# Designing an antibody Fv against ribosomal protein eL20

The target is large ribosomal subunit protein eL20 from Candidatus Nanopusillus sp.

Target sequence: MDKKVFRIKGVIVKRKLLRPKIKKEGLPTYRRVVITFERELVAVNEKDALEKIYSLYGGIHRVKRFQIKIKEIKEVPIEEVKDLQLKKFLLAIQNGEI

Starting heavy and light chains, each numbered sequentially: VH: QVQLVQSGAEVKKPGSSVKVSCKASGGSISELLISWVRQAPGQGLEWMGWIFRPFIIDNYAQKFQGRVIITADESSNTAYMELNSLKSEDTAVYYCAKLKDKDEGDKNPYAFSGLAIWGQGTMVTVSS VL: DIVLTQTPLSLPVSLGDQASISCRSSQSLVSKSGKNRLHWYLQKPGQSPKLLIYKASNRFSGVPDRFSGSGSGTDFTLKISRVEAEDLGVYFCSQNILGGIITFGAGTKLELK

Folding the sequences together gives this model.
């Protein structure tokens, strides 16, 4: 299967622990934190791209899948890739330099 | 200077899996393009795939697509090759190798060349 | 797929002989930057392969100058001006021109007569 570049935009919804200074038996207080992300990555299709997003944020940021809200996913040609280092790498492959 | 040290020889039964490790020293696995190449007894070299961790990119030879999984663990500075559903034809020495970095004067920092540094090889024998 | 055809498959020599090994590609190996993406390796008995020549004609670090590579496009040659005992083994060519895929020639065994 041919590999493609996908640009994925979304948000991660986390709960940030707001801990009062000293509490004897109080329940923790949480606030909702929304972190936006935009990521370009290589995948064979949209499903594969989404699985890579879930794995990336689950492994590094300890984020569960339900916390990740995908807002946009689209295939982009190499010339439109915003991540300059990724673009250089992909051009090297395309140009026979790897 | 980068060195690659592989795990020891393994004997496996048909239908099982093997996972060979390749530990890098003198460089970070997160900056290396690591290829896996195998050689059956008395045969030539056969490229299996490579991984480049910075972009979460793997690339597999079509023959091994679906059976091979190449990974890297940055915390242990180690790359892995897992081959599933082993057959007797998979009996071979398995090498990891690093591509040569770009020449001075290459504009693209990813202008890698031939396989410059090789691990010592790992013999995997698949027999009943 | 790009096929690399090496000739001869076996090359018997005497020490001190000049040796010449050919690698022919089914497609041009010239990249967009004009570089020939053809590499040569030596595998001595019981050892891992070692890079000798990269991008057709560049000697890798530590490779003696009796080894030289030449050719362009589809036809490539590795020459050894005076074969020494440590040069015996199997020589492989390889390419990496299309999509990050690597392929190898079948090998040429350099051996004593």
């Amino acid at each position: 299967m041919d590999k493609k570049v996908f640009r994925i935009k979304g948000v991660i919804v986390k709960r940030k622990l707001l801990r009062p200074k000293i509490k004897k038996e109080g329940l923790p207080t949480y606030r909702r934190v929304v972190i936006t992300f935009e990521r370009e990555l290589v995948a064979v299709n949209e499903k594969d791209a989404l699985e890579k997003i879930y794995s990336l944020y689950g492994g590094i940021h300890r984020v569960k899948r339900f916390q990740i809200k995908i807002k946009e996913i689209k295939e982009v040609p190499i010339e439109e890739v915003k991540d300059l280092q990724l673009k250089k790498f992909l051009l090297a492959i395309q140009n026979g330099e790897i | 200077q980068v060195q690659l040290v592989q795990s020891g020889a393994e004997v496996k039964k048909p239908g099982s899996s093997v996972k060979v490790s390749c530990k890098a020293s003198g460089g970070s696995i997160s900056e290396l393009l690591i290829s896996w190449v195998r050689q059956a007894p008395g045969q030539g070299l056969e490229w299996m795939g490579w991984i480049f961790r910075p972009f979460i990119i793997d690339n597999y030879a079509q023959k091994f697509q679906g059976r091979v999984i190449i990974t890297a663990d940055e915390s242990s500075n180690t790359a892995y090759m897992e081959l599933n559903s082993l057959k007797s034809e998979d009996t071979a020495v398995y090498y990891c190798a690093k591509l040569k970095d770009k020449d001075e004067g290459d504009k693209n920092p990813y202008a890698f060349s031939g396989l410059a540094i090789w691990g010592q090889g790992t013999m995997v024998t698949v027999s009943s | 797929d790009i096929v690399l055809t090496q000739t001869p498959l076996s090359l018997p020599v005497s020490l001190g002989d000049q040796a010449s090994i050919s690698c022919r590609s089914s497609q041009s190996l010239v990249s967009k930057s004009g570089k020939n993406r053809l590499h040569w390796y030596l595998q001595k008995p019981g050892q891992s392969p070692k890079l000798l020549i990269y991008k057709a004609s560049n000697r890798f670090s530590g490779v003696p100058d009796r080894f030289s590579g030449s050719g362009s496009g589809t036809d490539f040659t590795l020459k050894i001006s005076r074969v020494e005992a440590e040069d015996l083994g199997v020589y492989f060519c390889s390419q990496n021109i299309l999509g990050g895929i690597i392929t190898f020639g079948a090998g040429t065994k350099l051996e004593l007569k």

All structures and binding effects described here are predicted by computation rather than measured.

## Design 1: heavy I57M

Heavy I57M ranks about level with the starting design and is not kept. In CDR-H2, heavy Ile57 rests against target Val42 and Phe89. The longer, flexible methionine also reaches target Leu90 and Ile93, but this wider hydrophobic contact brings no clear benefit.

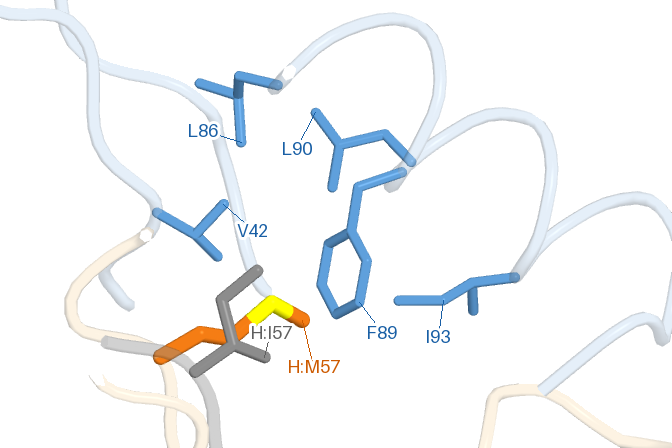
Heavy I57M near target Val42, Phe89, Leu90 and Ile93, with the old side chain gray, the new one orange and target residues blue. Only one of the repeated predictions is pictured each time, with dashes for its possible hydrogen bonds; some don't hold up in repeat predictions, and the text doesn't count them.

## Design 2: light R37Q

Light R37Q is predicted to bind more tightly and becomes the best design so far. In CDR-L1, light Arg37 lies against target Gly96 and Glu97 and hydrogen-bonds to their backbone. Glutamine keeps only the interactions with Gly96, so the contacts do not explain the gain. A shorter, neutral side chain may simply fit more easily beside this loop.

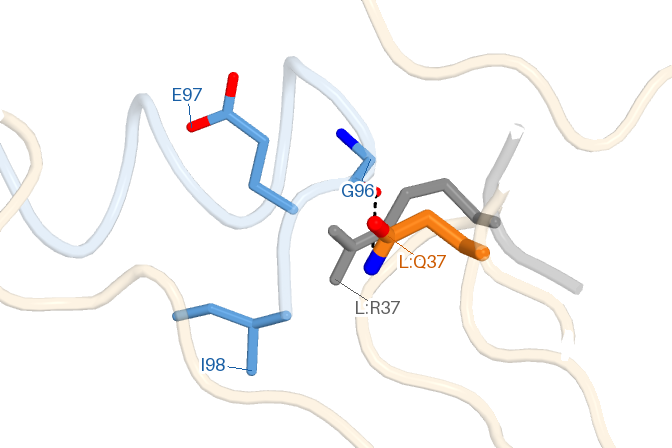
Light R37Q beside target Gly96, Glu97 and Ile98.

## Design 3: heavy F112R, light I101R

Heavy F112R with light I101R outperforms the best design so far in silico, and both changes are carried forward. Heavy Arg112 in CDR-H3 touches target Ile98, as the phenylalanine did, and restores a backbone hydrogen bond to target Glu97 seen in the starting design. Light residue 101 makes no lasting target contact in either form. Added positive charge may suit the acidic end of the target, but neither change can be credited separately.

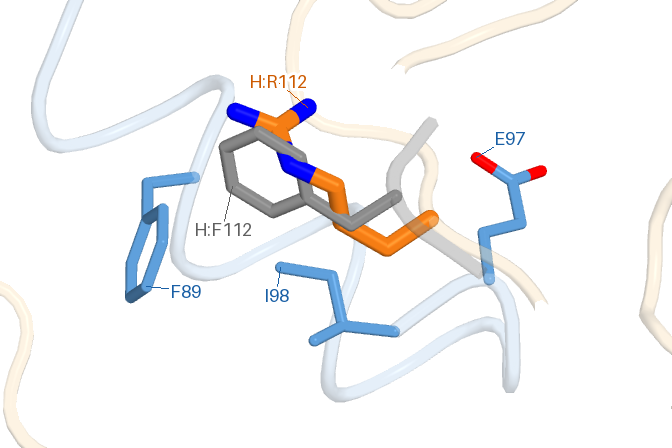
Heavy F112R with target Phe89, Glu97 and Ile98.

## Design 4: light G99S

Light G99S leaves the ranking essentially unchanged and is set aside. Glycine and serine at this CDR-L3 position both just graze target Ile93. The small hydroxyl side chain seems tolerated but finds no partner.

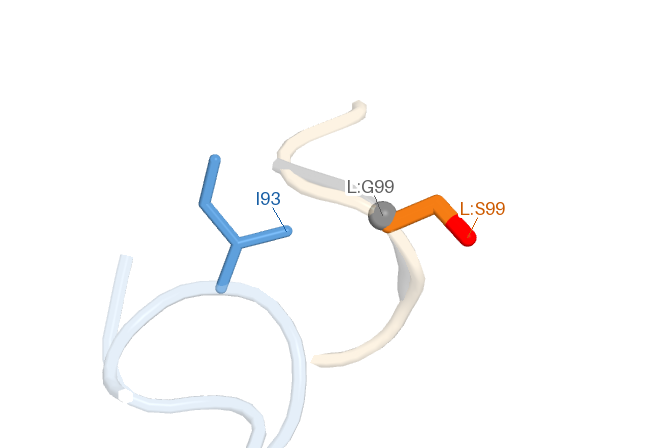
Light G99S near target Ile93.

## Design 5: heavy A111S, light G100L

The combination of heavy A111S and light G100L ranks lower and is discarded. Heavy Ser111 hydrogen-bonds to target Glu97, which alanine only brushed, while light Ser33 loses its bond to that residue. Light Gly100 faintly touches target Ile93 and Ile98, but leucine retains only the Ile93 contact. Heavy Trp50 also loses contact with target Ile93. Leucine may be too bulky here, although either change could be responsible.

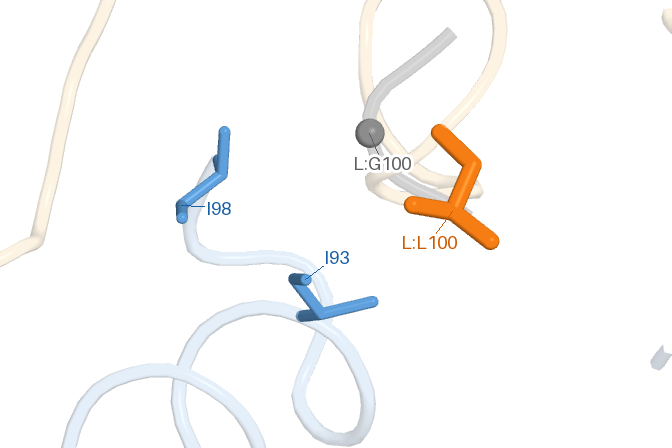
Light G100L near target Ile93 and Ile98.

## Design 6: light G100E

On its own, light G100E is predicted to bind more weakly, so glycine stays. Like leucine, glutamate skims target Ile93 and loses Ile98, and heavy Arg112 also parts from target Ile98. A long, charged side chain probably fits poorly beside these hydrophobic residues.

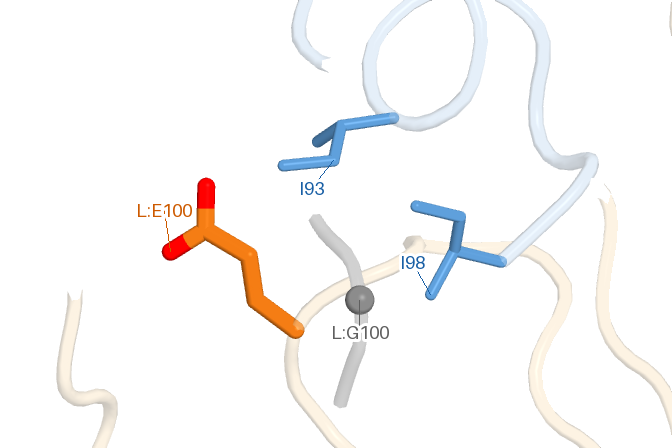
Light G100E near target Ile93 and Ile98.

## Design 7: heavy P109K, light S33R

Heavy P109K with light S33R ranks about the same as the best design so far, and neither is adopted. Heavy residue 109 trades proline's packing against target Lys88 for a lysine hydrogen bond to target Gln85. Light Arg33 replaces serine's hydrogen bond to target Glu97 with a salt bridge and packing. However, heavy Asp106 now sits near that glutamate, and their like charges may offset any gain.

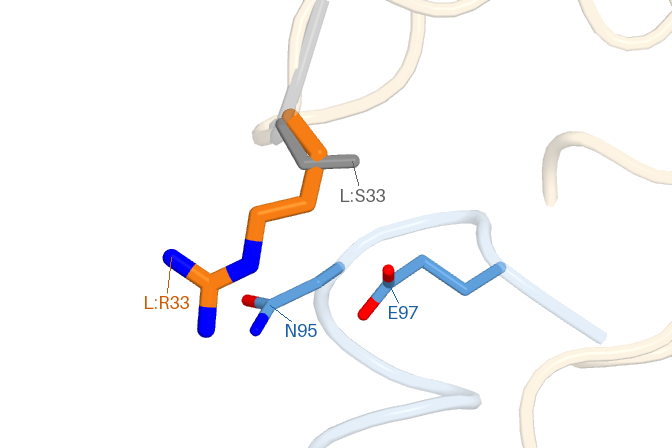
Light S33R beside target Asn95 and Glu97.

## Design 8: heavy F55L, light N96L

Pairing heavy F55L with light N96L makes no clear difference in silico, and the pair is dropped. Heavy Leu55 covers target Gln85, Leu86 and Phe89 as phenylalanine did, suggesting that an aromatic ring is not essential there. Light Leu96 still touches target Ile98 but cannot make asparagine's hydrogen bond to its backbone.

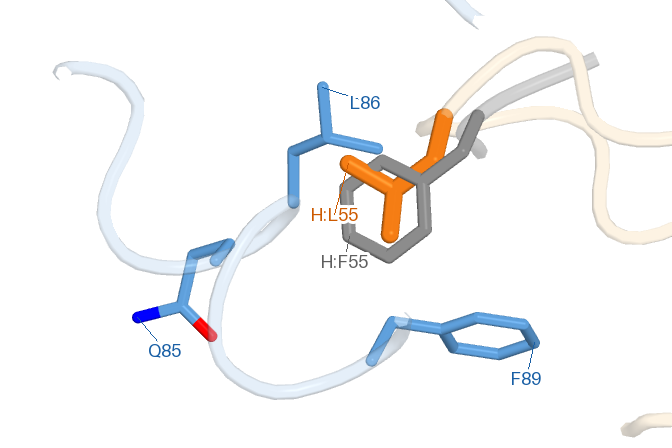
Heavy F55L against target Gln85, Leu86 and Phe89.

## Design 9: heavy P54F/I57M

Heavy P54F/I57M ranks higher and becomes the best design so far. Heavy Pro54 has no consistent target contact, and phenylalanine only grazes target Arg39. Heavy Met57 adds target Leu90 to isoleucine's contacts with Val42 and Phe89, while heavy Ile56 comes to rest against target Lys52. Because I57M alone was neutral in an earlier background, the gain may need Phe54, perhaps because removing proline lets CDR-H2 settle differently.

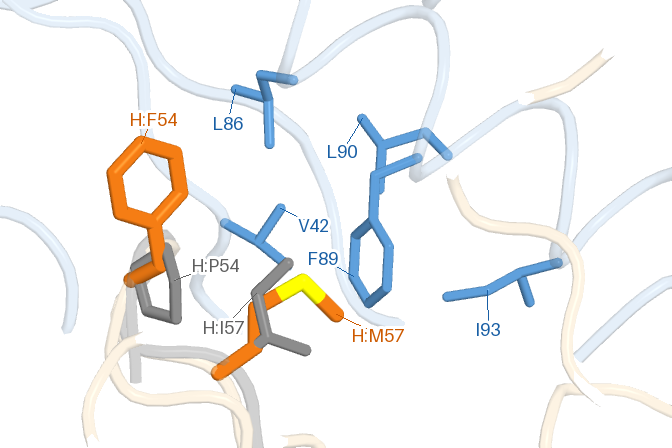
Heavy I57M and P54F with target Val42, Leu86, Phe89, Leu90 and Ile93.

## Design 10: light S31D/S33K

Light S31D/S33K ranks alongside the best design so far and is not retained. Light Lys33 turns serine's hydrogen bond with target Glu97 into a salt bridge. Light Asp31 keeps serine's contact with target Gly96 but places a negative charge near Glu97. Attraction and repulsion may again cancel.

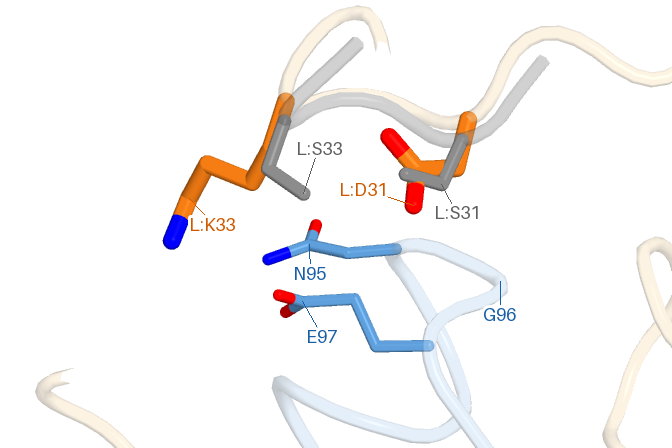
Light S31D/S33K beside target Asn95, Gly96 and Glu97.

## Design 11: light L98N/G100A

Light L98N/G100A is predicted to bind more tightly, and both changes are kept. Light Asn98 brushes target Ile98, where leucine made no regular contact. Light Ala100 turns glycine's marginal contact into packing and a backbone hydrogen bond with target Ile98. Elsewhere, heavy Ile56 gains a backbone hydrogen bond to target Lys52, and heavy Asp58 loses its salt bridge to target Lys3. A methyl group may fit at light position 100 where leucine and glutamate seemed too large, though Asn98 could also contribute.

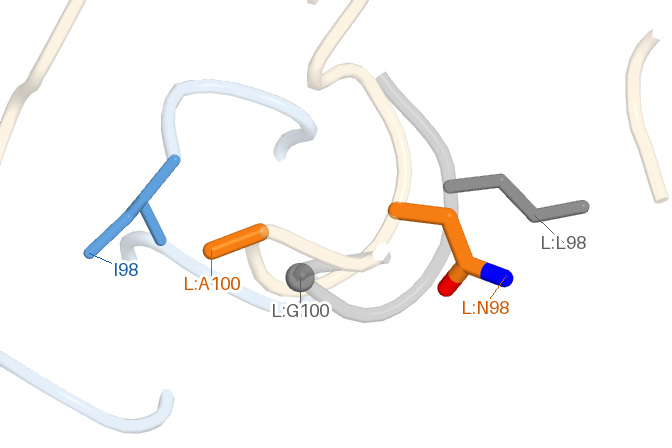
Light G100A and L98N around target Ile98.

## Design 12: heavy L33F, light K32S

Heavy L33F with light K32S underperforms in silico and is rejected. Light Ser32 preserves lysine's packing and backbone hydrogen bond with target Asn95. In CDR-H1, heavy Phe33 keeps leucine's contact with target Phe89 and also reaches Ile98, but heavy Trp50 loses Phe89. The larger ring may crowd its neighbor, although an effect of removing the lysine cannot be excluded.

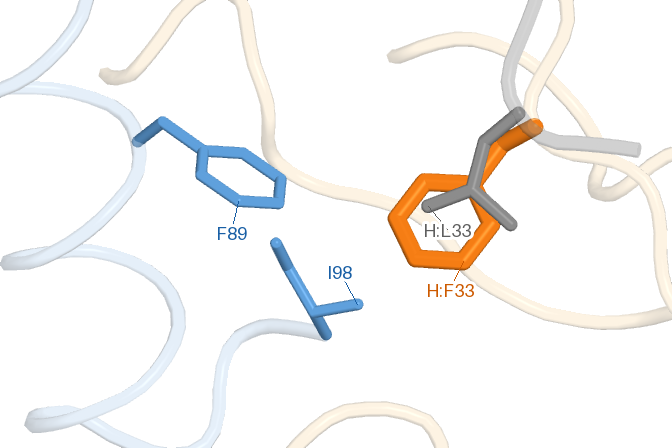
Heavy L33F with target Phe89 and Ile98.

## Design 13: heavy Y110L

Heavy Y110L ranks lower, so tyrosine remains. Heavy Tyr110 lies along target Gln85, Lys88 and Phe89 and hydrogen-bonds to Gln85. Leucine keeps Lys88 and Phe89 but loses Gln85, and the nearby heavy residues 108, 109 and 112 lose packing contacts too. Tyrosine's combination of a broad ring and a polar tip appears to hold CDR-H3 against this helix.

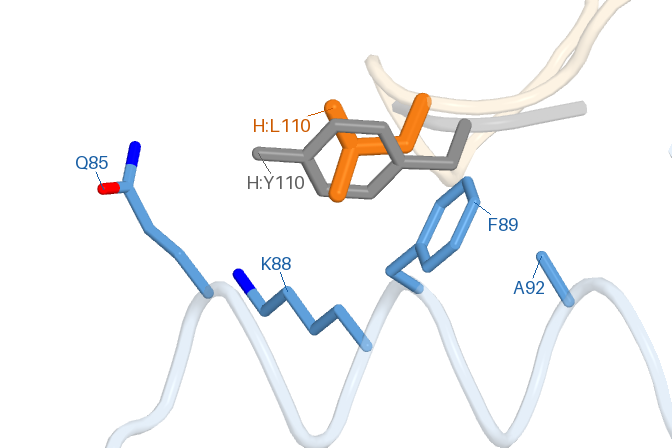
Heavy Y110L with target Gln85, Lys88, Phe89 and Ala92.

## Design 14: light K32I/Q37Y

Light K32I/Q37Y ranks far lower and is abandoned. Beforehand, light Lys32 touches target Asn95 and shares a backbone hydrogen bond with it, while light Gln37 lies against target Glu97. The variant cannot be placed reliably on the target, so its contacts are unknown. A branched isoleucine could distort CDR-L1, or a bulky tyrosine could crowd the target loop.

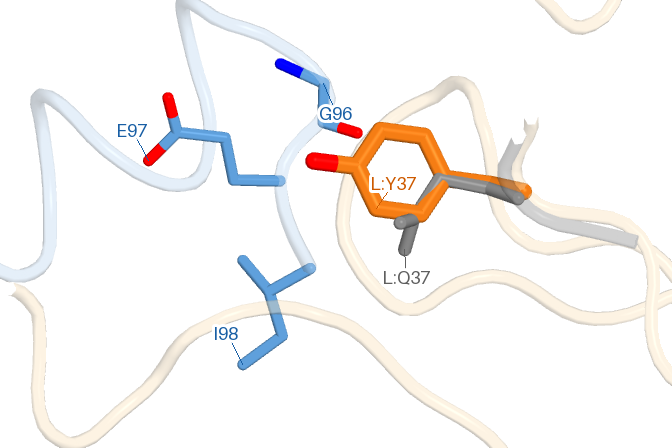
Light Q37Y laid onto the earlier design's pose, near target Gly96, Glu97 and Ile98.

## Design 15: heavy A111H, light G99W

Weaker binding is predicted for heavy A111H with light G99W, and neither is kept. Heavy His111 presses against target Glu97 more than alanine did, and light Trp99 reaches target Met1, Ile93 and Gln94. Yet the backbone hydrogen bonds from light residues 99 and 100 to target Ile98 disappear, as does the contact of heavy Trp50 with target Phe89. The added bulk may push CDR-L3 out of position.

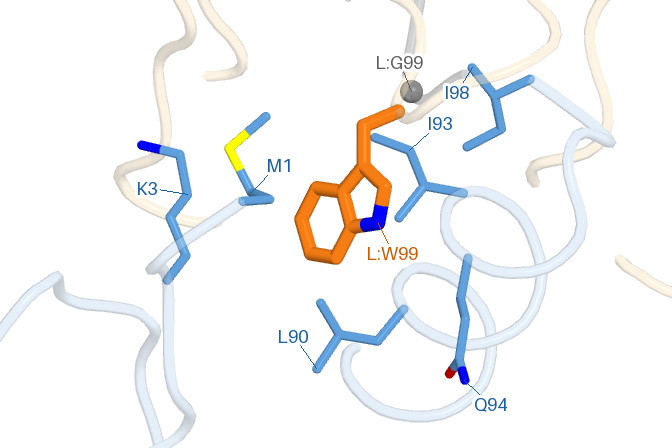
Light G99W among target Met1, Lys3, Leu90, Ile93, Gln94 and Ile98.

## Design 16: heavy F55N/D58P

Heavy F55N/D58P underperforms by a wide margin in silico and is discarded. With no dependable model of the complex, only the earlier contacts offer clues. Asparagine would put a polar group where heavy Phe55 covers target Gln85, Leu86 and Phe89, a site that accepted leucine. Proline could bend CDR-H2 and disrupt the backbone hydrogen bond between heavy Asp58 and target Lys3. Either change might account for the loss.

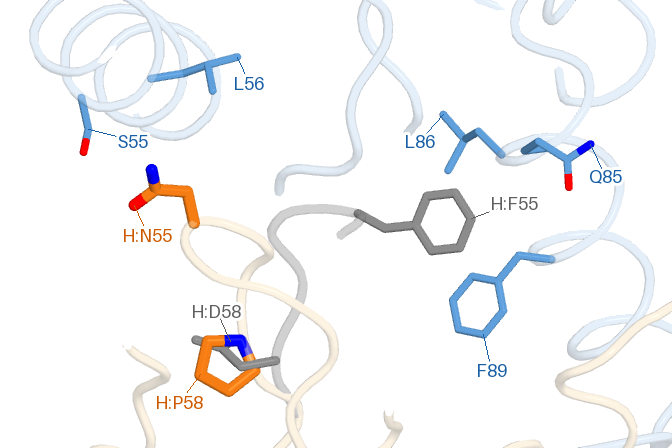
Heavy F55N/D58P laid onto the earlier design's pose, near target Ser55, Leu56, Gln85, Leu86 and Phe89.

## Design 17: heavy L99G/Y110D

Heavy L99G/Y110D ranks lower and is not adopted. Glycine gives up the faint contact of heavy Leu99 with target Ile98. Heavy Asp110 loses tyrosine's hold on target Gln85, Lys88 and Phe89 and merely skims Glu97 and Ile98. Hydrogen bonds from heavy Asn108 and Arg112 to the target backbone also vanish. This agrees with Y110L, although the glycine may loosen CDR-H3 as well.

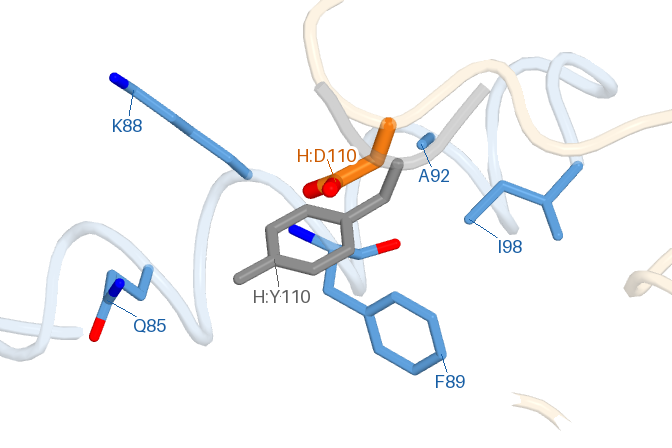
Heavy Y110D with target Gln85, Lys88, Phe89, Ala92 and Ile98.

## What the target wants from a binder

Design 11 is the best overall, ranking far higher than the start with a confidently modelled interface. It carries heavy P54F/I57M/F112R and light R37Q/L98N/G100A/I101R.

Final sequences: VH: QVQLVQSGAEVKKPGSSVKVSCKASGGSISELLISWVRQAPGQGLEWMGWIFRFFIMDNYAQKFQGRVIITADESSNTAYMELNSLKSEDTAVYYCAKLKDKDEGDKNPYARSGLAIWGQGTMVTVSS VL: DIVLTQTPLSLPVSLGDQASISCRSSQSLVSKSGKNQLHWYLQKPGQSPKLLIYKASNRFSGVPDRFSGSGSGTDFTLKISRVEAEDLGVYFCSQNINGARITFGAGTKLELK

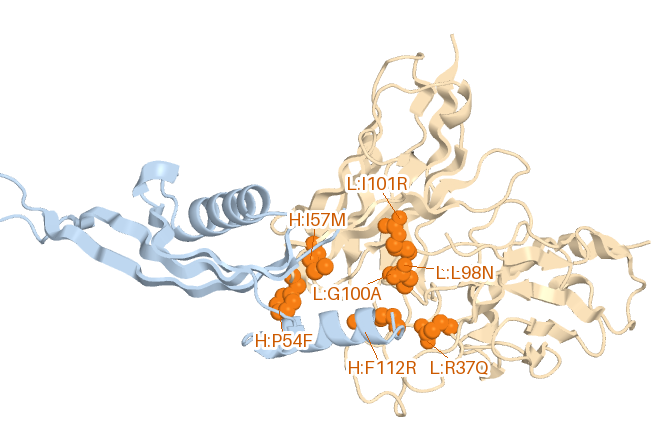
The final complex, with the target pale blue, the binder pale orange and side chains that differ from the start as orange spheres.

The predictions favor a hydrophobic cradle around target Phe89, formed by heavy Leu33, Trp50, Phe52, Phe55 and Met57. Leucine appears acceptable at heavy position 55. Heavy position 110 favors tyrosine, which both covers the helix and hydrogen-bonds to target Gln85.

The target's terminal stretch, Asn95 to Ile98, is held largely through backbone hydrogen bonds from heavy Arg112 and light Lys32, Gly99 and Ala100. Here the predictions favor small residues at light positions 99 and 100, and glutamine over arginine at light position 37. Salt bridges to target Glu97 bring no net gain in designs that also place an aspartate nearby.

The clearest changes to avoid are replacing heavy Tyr110 and putting glutamate at light position 100. Paired changes also argue, less directly, against extra bulk at heavy position 33 or light positions 37, 99 and 100, and against combining a polar heavy residue 55 with proline at 58.